The target is the phage head-tail joining protein from Lactobacillales.

Target sequence: MATFFVERYAEVGLNRLKEPIYQWQRDSDPVNGWFDMLTGDEASSTNSFIAESSHIFVTEDVTLDVSSQCRLYNNKSGLTFEITYVDNPVELDHHLEIYCKRVV

Starting binder: DRRRRELRRAFRRNIFLLLSRLAEEGVEPDDVEGFSPEVRALIAEQRRIMAAFREEDPEYYEDQRARLREDFPALLELL

Structure prediction before any mutation:
């Protein structure tokens, strides 16, 4: 199991000219799940966003407000992963499949 | 290819559900007699998935066994 924090690009204040300042903001609550590398057969997916992804994160928190505009931060490794695609495949299972790739 | 992708999705989903359910119930993997029917069903499904992987995708099978051996050795003994 791995632990990540969702980060969101949000307005955090105003500059001296009263213009919005946007920064990545990290959620305070962690998200636990199964983090795995995608392999070559998965890279041949017909979904181009999945084909661009290096990893998948599977989590139960279906209430998590997350999208491809967000990213995942692992505070133990210091690594950040850009979300490429979010799949909520079935309502009865109550889990998310989050495809992502490492930010350099 | 397509079958391998479906098996990997099934593995990731089922192993996550199994680990989450064990944690929620507070049951250790070596306490077999304490397993609920739901946990037992998830273990049976995980065995079936891993058996399919051993034949269809042996490289991924060995990689995932190595992860489980390091992080959840008692659970691996059941699988």
């Amino acid at each position: 199991m791995a632990t990540f924090f969702v980060e969101r690009y949000a307005e955090v204040g105003l500059n001296r000219l009263k213009e919005p300042i946007y920064q990545w903001q990290r959620d305070s609550d962690p998200v636990n799940g199964w983090f795995d590398m995608l392999t070559g057969d998965e890279a041949s997916s017909t979904n181009s966003f999945i084909a661009e992804s290096s990893h998948i994160f599977v989590t139960e928190d279906v209430t998590l407000d997350v999208s491809s505009q967000c990213r995942l931060y692992n505070n133990k490794s210091g690594l950040t992963f850009e979300i490429t695609y979010v799949d909520n495949p079935v309502e009865l299972d109550h889990h998310l499949e989050i495809y992502c790739k490492r930010v350099v | 290819d397509r079958r391998r992708r479906e098996l990997r999705r099934a593995f990731r989903r089922n192993i996550f559900l199994l680990l989450s359910r064990l944690a929620e119930e507070g049951v250790e993997p070596d306490d077999v007699e304490g397993f609920s029917p739901e946990v037992r069903a998830l273990i049976a499904e995980q065995r079936r998935i891993m058996a399919a992987f051993r034949e269809e995708d042996p490289e991924y099978y060995e990689d995932q066994r190595a992860r489980l051996r390091e992080d959840f050795p008692a659970l691996l003994e059941l699988l």

Nothing here has been assayed; all structures and effects on binding are a model's predictions.

Problem: Binder D1 begins the chain and R13 sits in helix 1, neither with reliable contacts. How does D1K+R13Q compare in affinity with the parent, the best design so far (here the starting binder)?

Solution: It is predicted to fall short, so the parent stays. Neither design is placed on the target with confidence, leaving the loss unexplained.

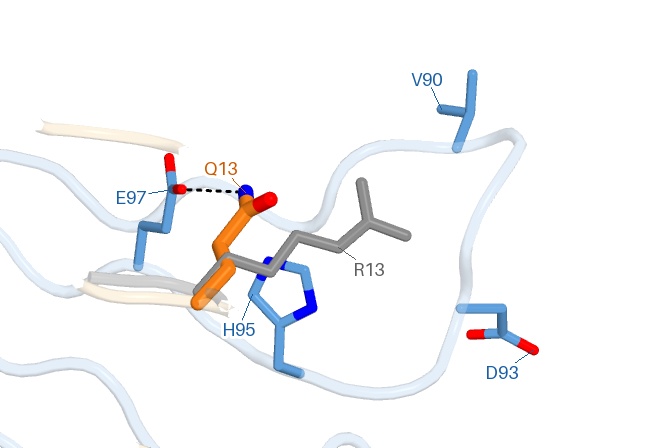
R13Q with target V90, D93, H95 and E97, showing the old side chain in gray, the new in orange and target residues in blue. Here and below, any dashes link polar atoms that lie close in one sampled model; a bond that most other predictions lack is treated as absent in the text.

Problem: Binder I15, in helix 1, has no dependable partner in the parent. Is I15V better, worse or a tie?

Solution: Worse, by prediction, and it is dropped. Valine is a carbon smaller, but the docking is too uncertain to show why that matters.

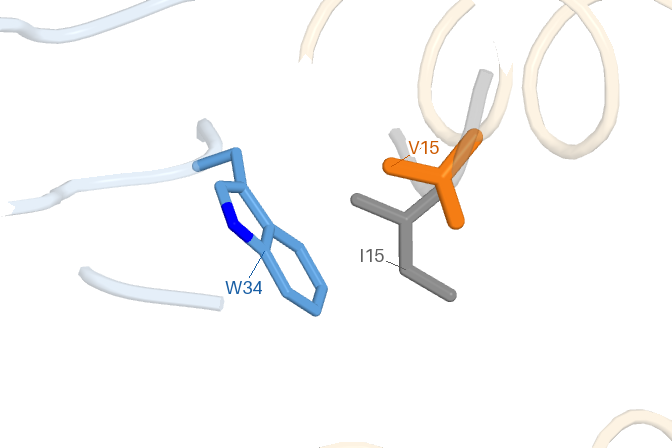
I15V with target W34.

Problem: F11V+Y60F removes a ring from binder helix 1 and a hydroxyl from helix 3, where contacts are still undefined. Does it gain affinity?

Solution: No, predicted affinity falls and the parent stands. Without a trustworthy complex, contacts offer no explanation.

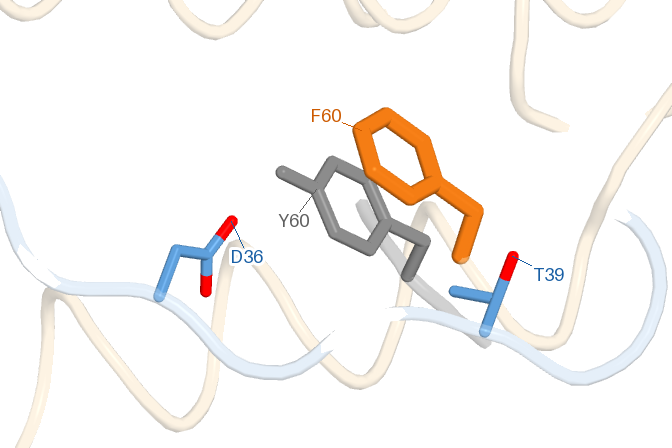
Y60F with target D36 and T39.

Problem: Binder D63 lies in helix 3, with no established contacts. Is D63R worth synthesizing for tighter binding?

Solution: Likely yes: predicted binding improves, and this becomes the parent. The binder now docks in a definite position, with R63 grazing target M37 and T39. Such light contact suggests that the benefit comes from reversing a negative charge near an acidic surface.

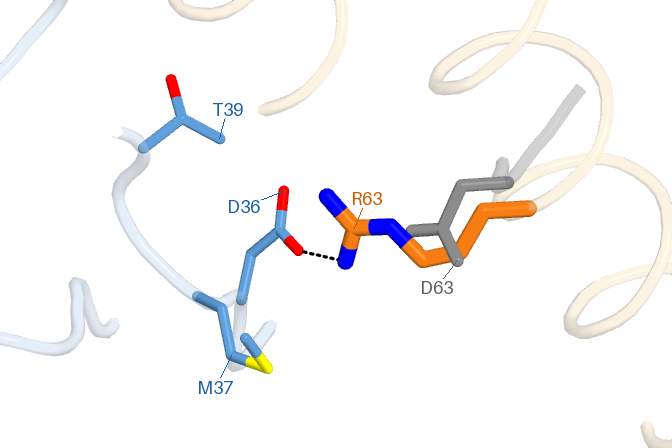
D63R with target D36, M37 and T39.

Problem: In binder helix 1, R8 hydrogen-bonds to target T39 and forms a salt bridge with E42. Binder R12 rests against target W34, D36 and I56, forms salt bridges with D36 and E42, and hydrogen-bonds to the M37 backbone. Does R8V+R12E hurt binding?

Solution: Yes, predicted binding suffers badly, and the pair is discarded. The docking becomes uncertain, plausibly because the salt bridges vanish and a glutamate faces the target's acids.

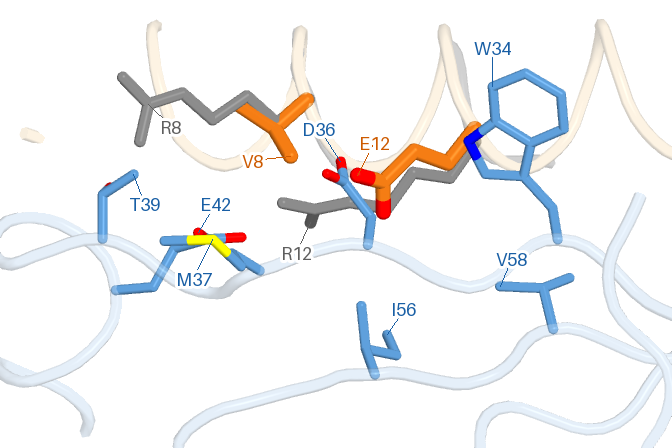
R8V+R12E laid onto the parent's pose, with target W34, D36, M37, T39, E42, I56 and V58.

Problem: R12F alone replaces the binder arginine that reaches target W34, D36 and E42. How does it compare with the parent?

Solution: Its predicted affinity is lower, so R12 stays. No reliable complex emerges. Phenylalanine offers nonpolar surface, but probably cannot make up for the lost charge pairing.

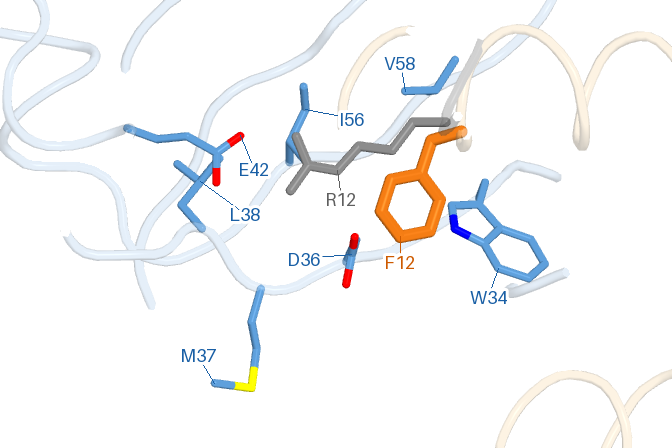
R12F laid onto the parent's pose, with target W34, D36, M37, L38, E42, I56 and V58.

Problem: R12M+R63M replaces both the binder arginine paired with target D36 and E42 and the one grazing M37 and T39. Better, worse or tie?

Solution: Far worse in the model, and it is rejected. The binder loses its defined placement. Methionine is long and flexible but neutral, suggesting that reach without charge is insufficient, though the substitutions are not separated.

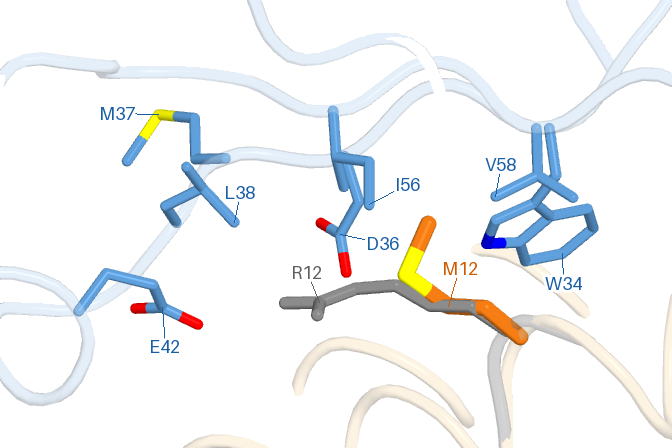
R12M with target W34, D36, M37, L38, E42, I56 and V58.

Problem: Binder F11 lies against target W34, which binder L68 brushes from helix 3. Does F11V+L68A raise affinity?

Solution: No, computed affinity drops steeply, and the parent is kept. The complex is no longer well defined, perhaps because the smaller side chains leave the tryptophan poorly covered.

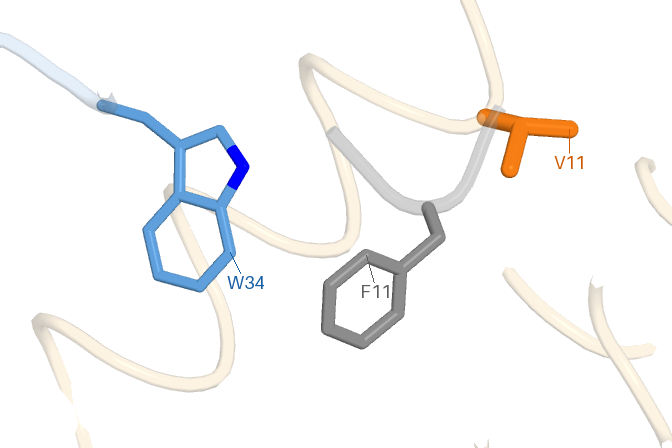
F11V with target W34.

Problem: Binder D1, in the opening loop, only just reaches target D41. Is D1S worth making for tighter binding?

Solution: Probably, since predicted binding improves, and D1S is carried forward. The S1 backbone hydrogen-bonds to target D41, while binder R8 loses its packing against target T39. Removing an acid beside another acid likely eases repulsion.

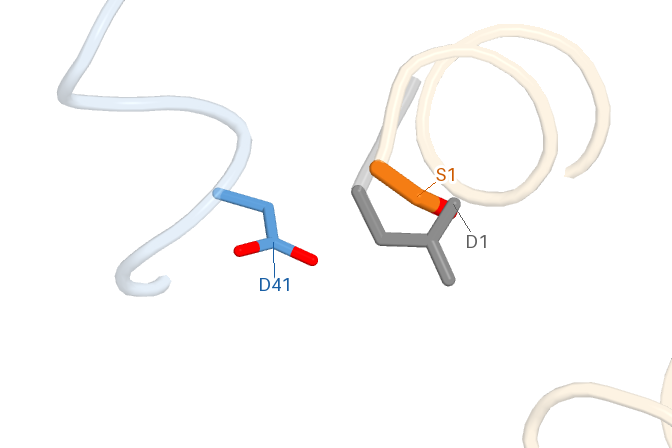
D1S with target D41.

Problem: Binder R12 now touches target V58 as well as W34 and I56, and still pairs with D36 and E42. Before R12Q is ordered, does it hurt binding?

Solution: Yes, binding is predicted to weaken, so it is set aside. Q12 touches target W34 and hydrogen-bonds to D36, apparently a poor replacement for salt bridges. Binder R8 gains a bridge to target D41, but binder R9 loses its bridges to target D87 and E97.

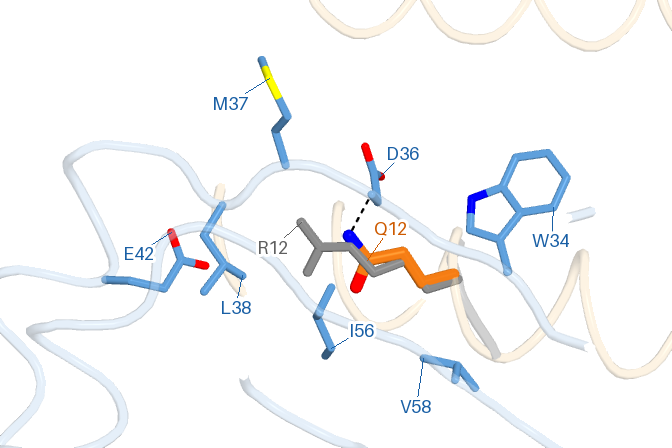
R12Q with target W34, D36, M37, L38, E42, I56 and V58.

Problem: Binder R13 leans on target H95. How does R13H measure up to the parent?

Solution: It matches the parent closely in predicted affinity and is not adopted. H13 touches target L92 as well as H95, while binder R5 loses a hydrogen bond to target D41. R13 makes no salt bridge, which may be why its charge is dispensable here.

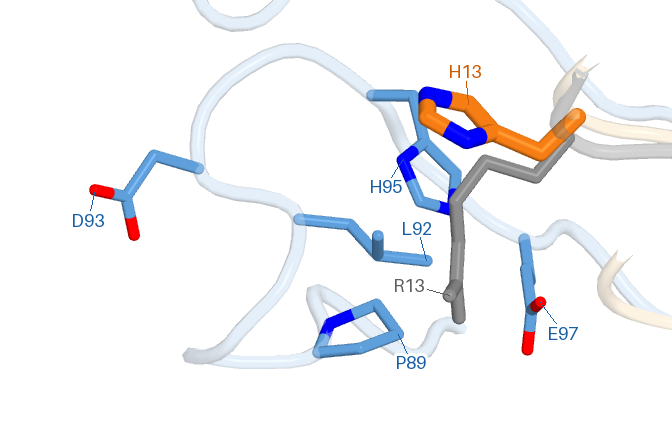
R13H with target P89, L92, D93, H95 and E97.

Problem: R12V shortens the binder side chain that spans target W34, I56 and V58 and pairs with D36 and E42. Which tag fits: better, worse or tie?

Solution: Worse, by a large predicted margin, and R12 remains. The model cannot dock this design convincingly. Valine presumably lacks both the reach and the charge this site favors.

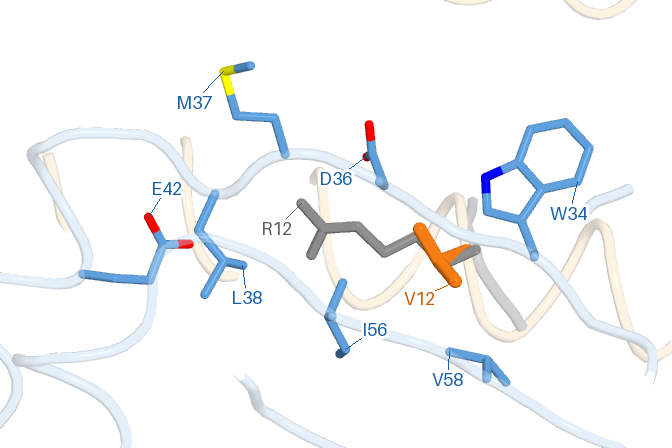
R12V with target W34, D36, M37, L38, E42, I56 and V58.

Problem: Binder F16, in helix 1, contacts target M1, G33, V58, T59, E60 and H95. Is F16V a gain-of-affinity substitution?

Solution: Yes, predicted affinity improves greatly, giving a new parent. V16 nestles against target W34, V58, T59 and E60. Binder L17 now touches target E60, binder Y60 meets target D36, and binder Q64 hydrogen-bonds to target W34. The bulky ring may have kept its neighbors from settling onto the surface.

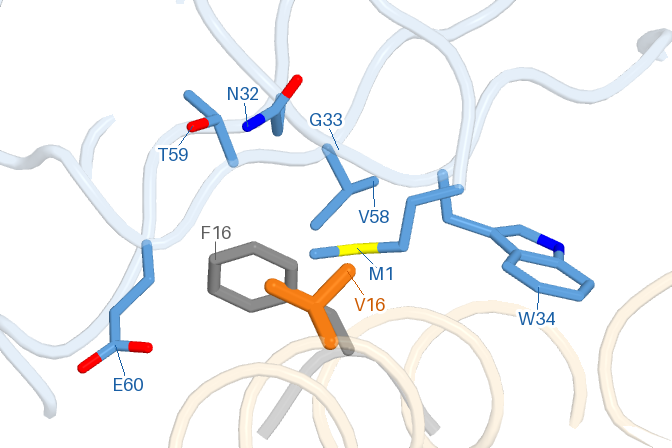
F16V with target M1, N32, G33, W34, V58, T59 and E60.

Problem: Binder R8 engages target T39 and E42, while binder R21, further along helix 1, pairs with target E60. Is R8Y+R21D worth synthesizing?

Solution: No, it is expected to bind far more weakly, and the parent stays. Its placement is unreliable. Lost salt bridges and a new acid near target E60 could both contribute.

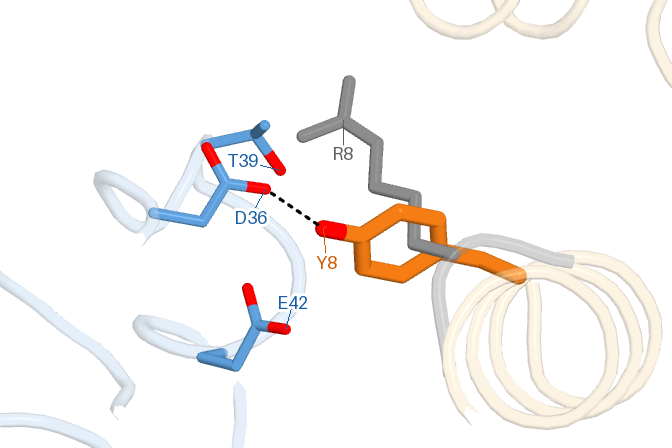
R8Y with target D36, T39 and E42.

Problem: In helix 1, binder R5 lies against target D41 and E42 and hydrogen-bonds to the D41 backbone, while binder I15 touches target W34. Does R5D+I15L harm binding?

Solution: Yes, severely by prediction, so neither is kept. L15 still touches target W34, but D5 puts negative charge beside target D41, and binder Y60 loses its packing against target D36. Repulsion is the likelier cause, though it is not isolated.

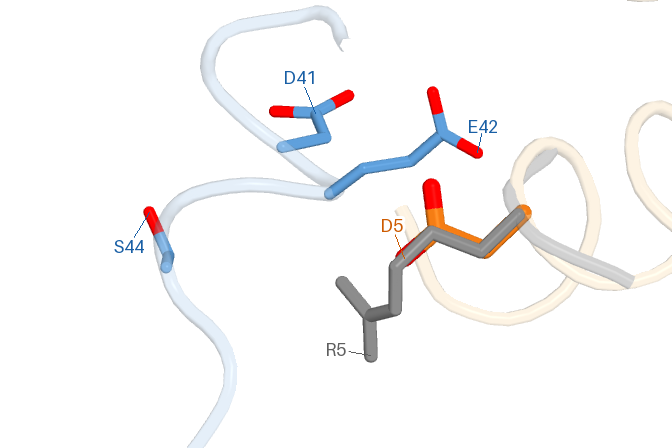
R5D with target D41, E42 and S44.

Problem: Binder R9, in helix 1, forms salt bridges with target D87 and E97, and binder loop residue F72 skims target M1 and W34. How does R9H+F72W compare with the parent?

Solution: It falls short in predicted affinity and is dropped. H9 hydrogen-bonds to target E97, and W72 sits more fully against target M1 and W34. That packing seems not to repay the lost salt bridges.

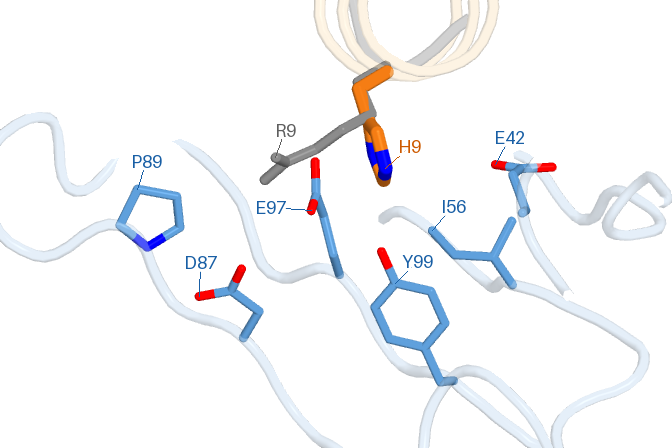
R9H with target E42, I56, D87, P89, E97 and Y99.

Problem: R5V+L17A trims binder helix 1 where R5 meets target D41 and E42 and where L17 meets target E60. Better, worse or tie?

Solution: Better, as modelled, and both substitutions enter the parent. V5 keeps the packing without the hydrogen bond, and A17 hardly reaches target E60. Binder R12 regains contact with target W34, while binder Y60 loses packing against target D36. Smaller side chains may let the helix seat better, but neither can be credited alone.

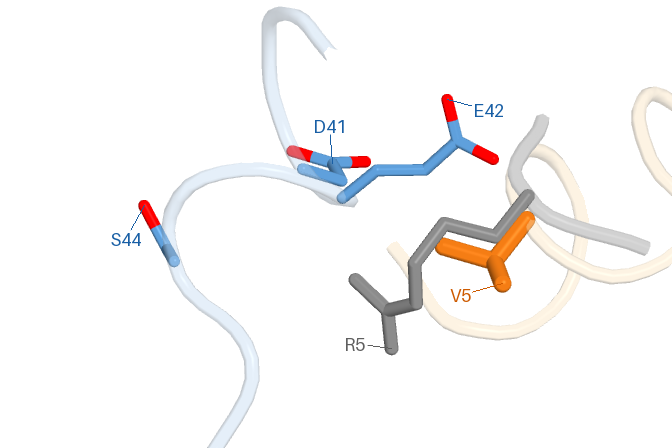
R5V with target D41, E42 and S44.

Problem: Binder I15 rests on target W34. Does I15M increase affinity?

Solution: No, predicted affinity is about the same, so I15 stays. M15 also touches target W34, and a nonpolar side chain of similar size probably covers it about as well.

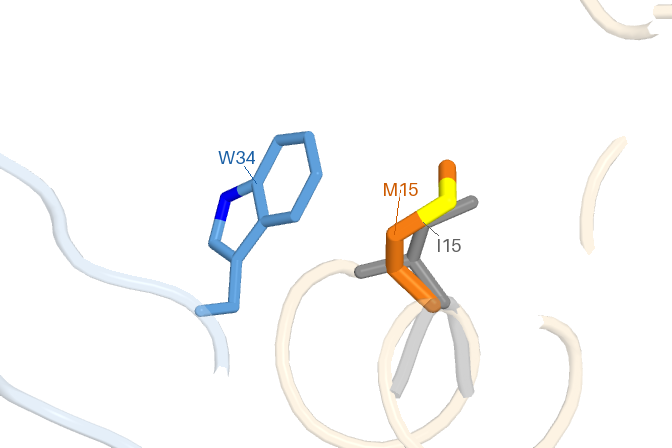
I15M with target W34.

Problem: In the current parent, binder R12 lies across target W34, I56 and V58 and pairs with D36 and E42. Does R12Q hurt binding in this setting?

Solution: Yes, the predicted loss is large, and the parent holds. Q12 touches target W34 and V58 and hydrogen-bonds to D36, while binder R9 trades its bridge to target D87 for one to E42. A neutral amide again appears unable to replace arginine's charge.

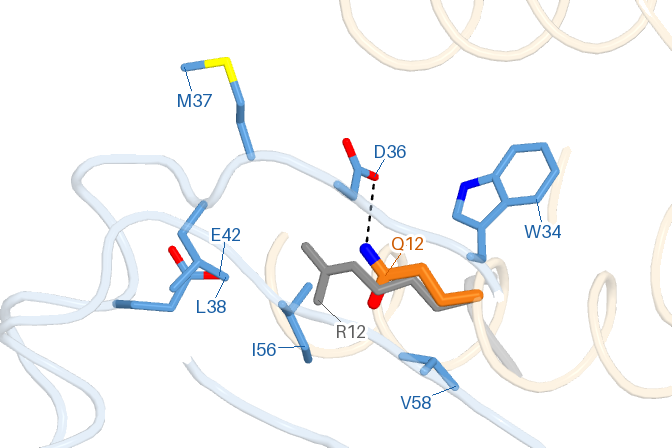
R12Q with target W34, D36, M37, L38, E42, I56 and V58.

The best design overall carries D1S+R5V+F16V+L17A+D63R. It has a confidently modelled interface and is predicted to bind far better than the starting binder.

Final sequence: SRRRVELRRAFRRNIVALLSRLAEEGVEPDDVEGFSPEVRALIAEQRRIMAAFREEDPEYYERQRARLREDFPALLELL

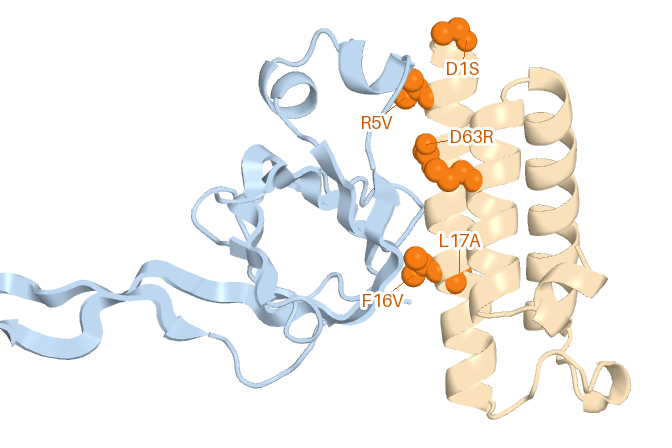
The whole final complex, with the target pale blue, the binder pale orange and side chains that differ from the start as orange spheres.

The predictions favor a binder that meets this target's acids with arginines. The clearest case is binder R12, which pairs with target D36 and E42 while lying against W34, I56 and V58; every replacement tried lowers predicted affinity. Binder R8 pairs with target E42, binder R9 with target D87 and E97, and binder R21 with target E60, though these are only changed alongside other positions. In helix 3, arginine is favored over aspartate at binder position 63, where it finally hydrogen-bonds to target T39. Binder R4 and R67 bridge to target D41 and D36 respectively, but are untested.

The predictions also favor nonpolar cover around target W34, supplied by binder F11, I15, V16, L19 and L68. Size matters: position 16 does much better with valine than phenylalanine, and position 15 accepts isoleucine or methionine. Smaller residues at binder positions 5 and 17 are favored as a pair. The changes to avoid are acids facing the target's acidic surface, as at binder positions 1 and 63 and probably 5 and 21, shrinking F11 and L68 together, and giving up R12.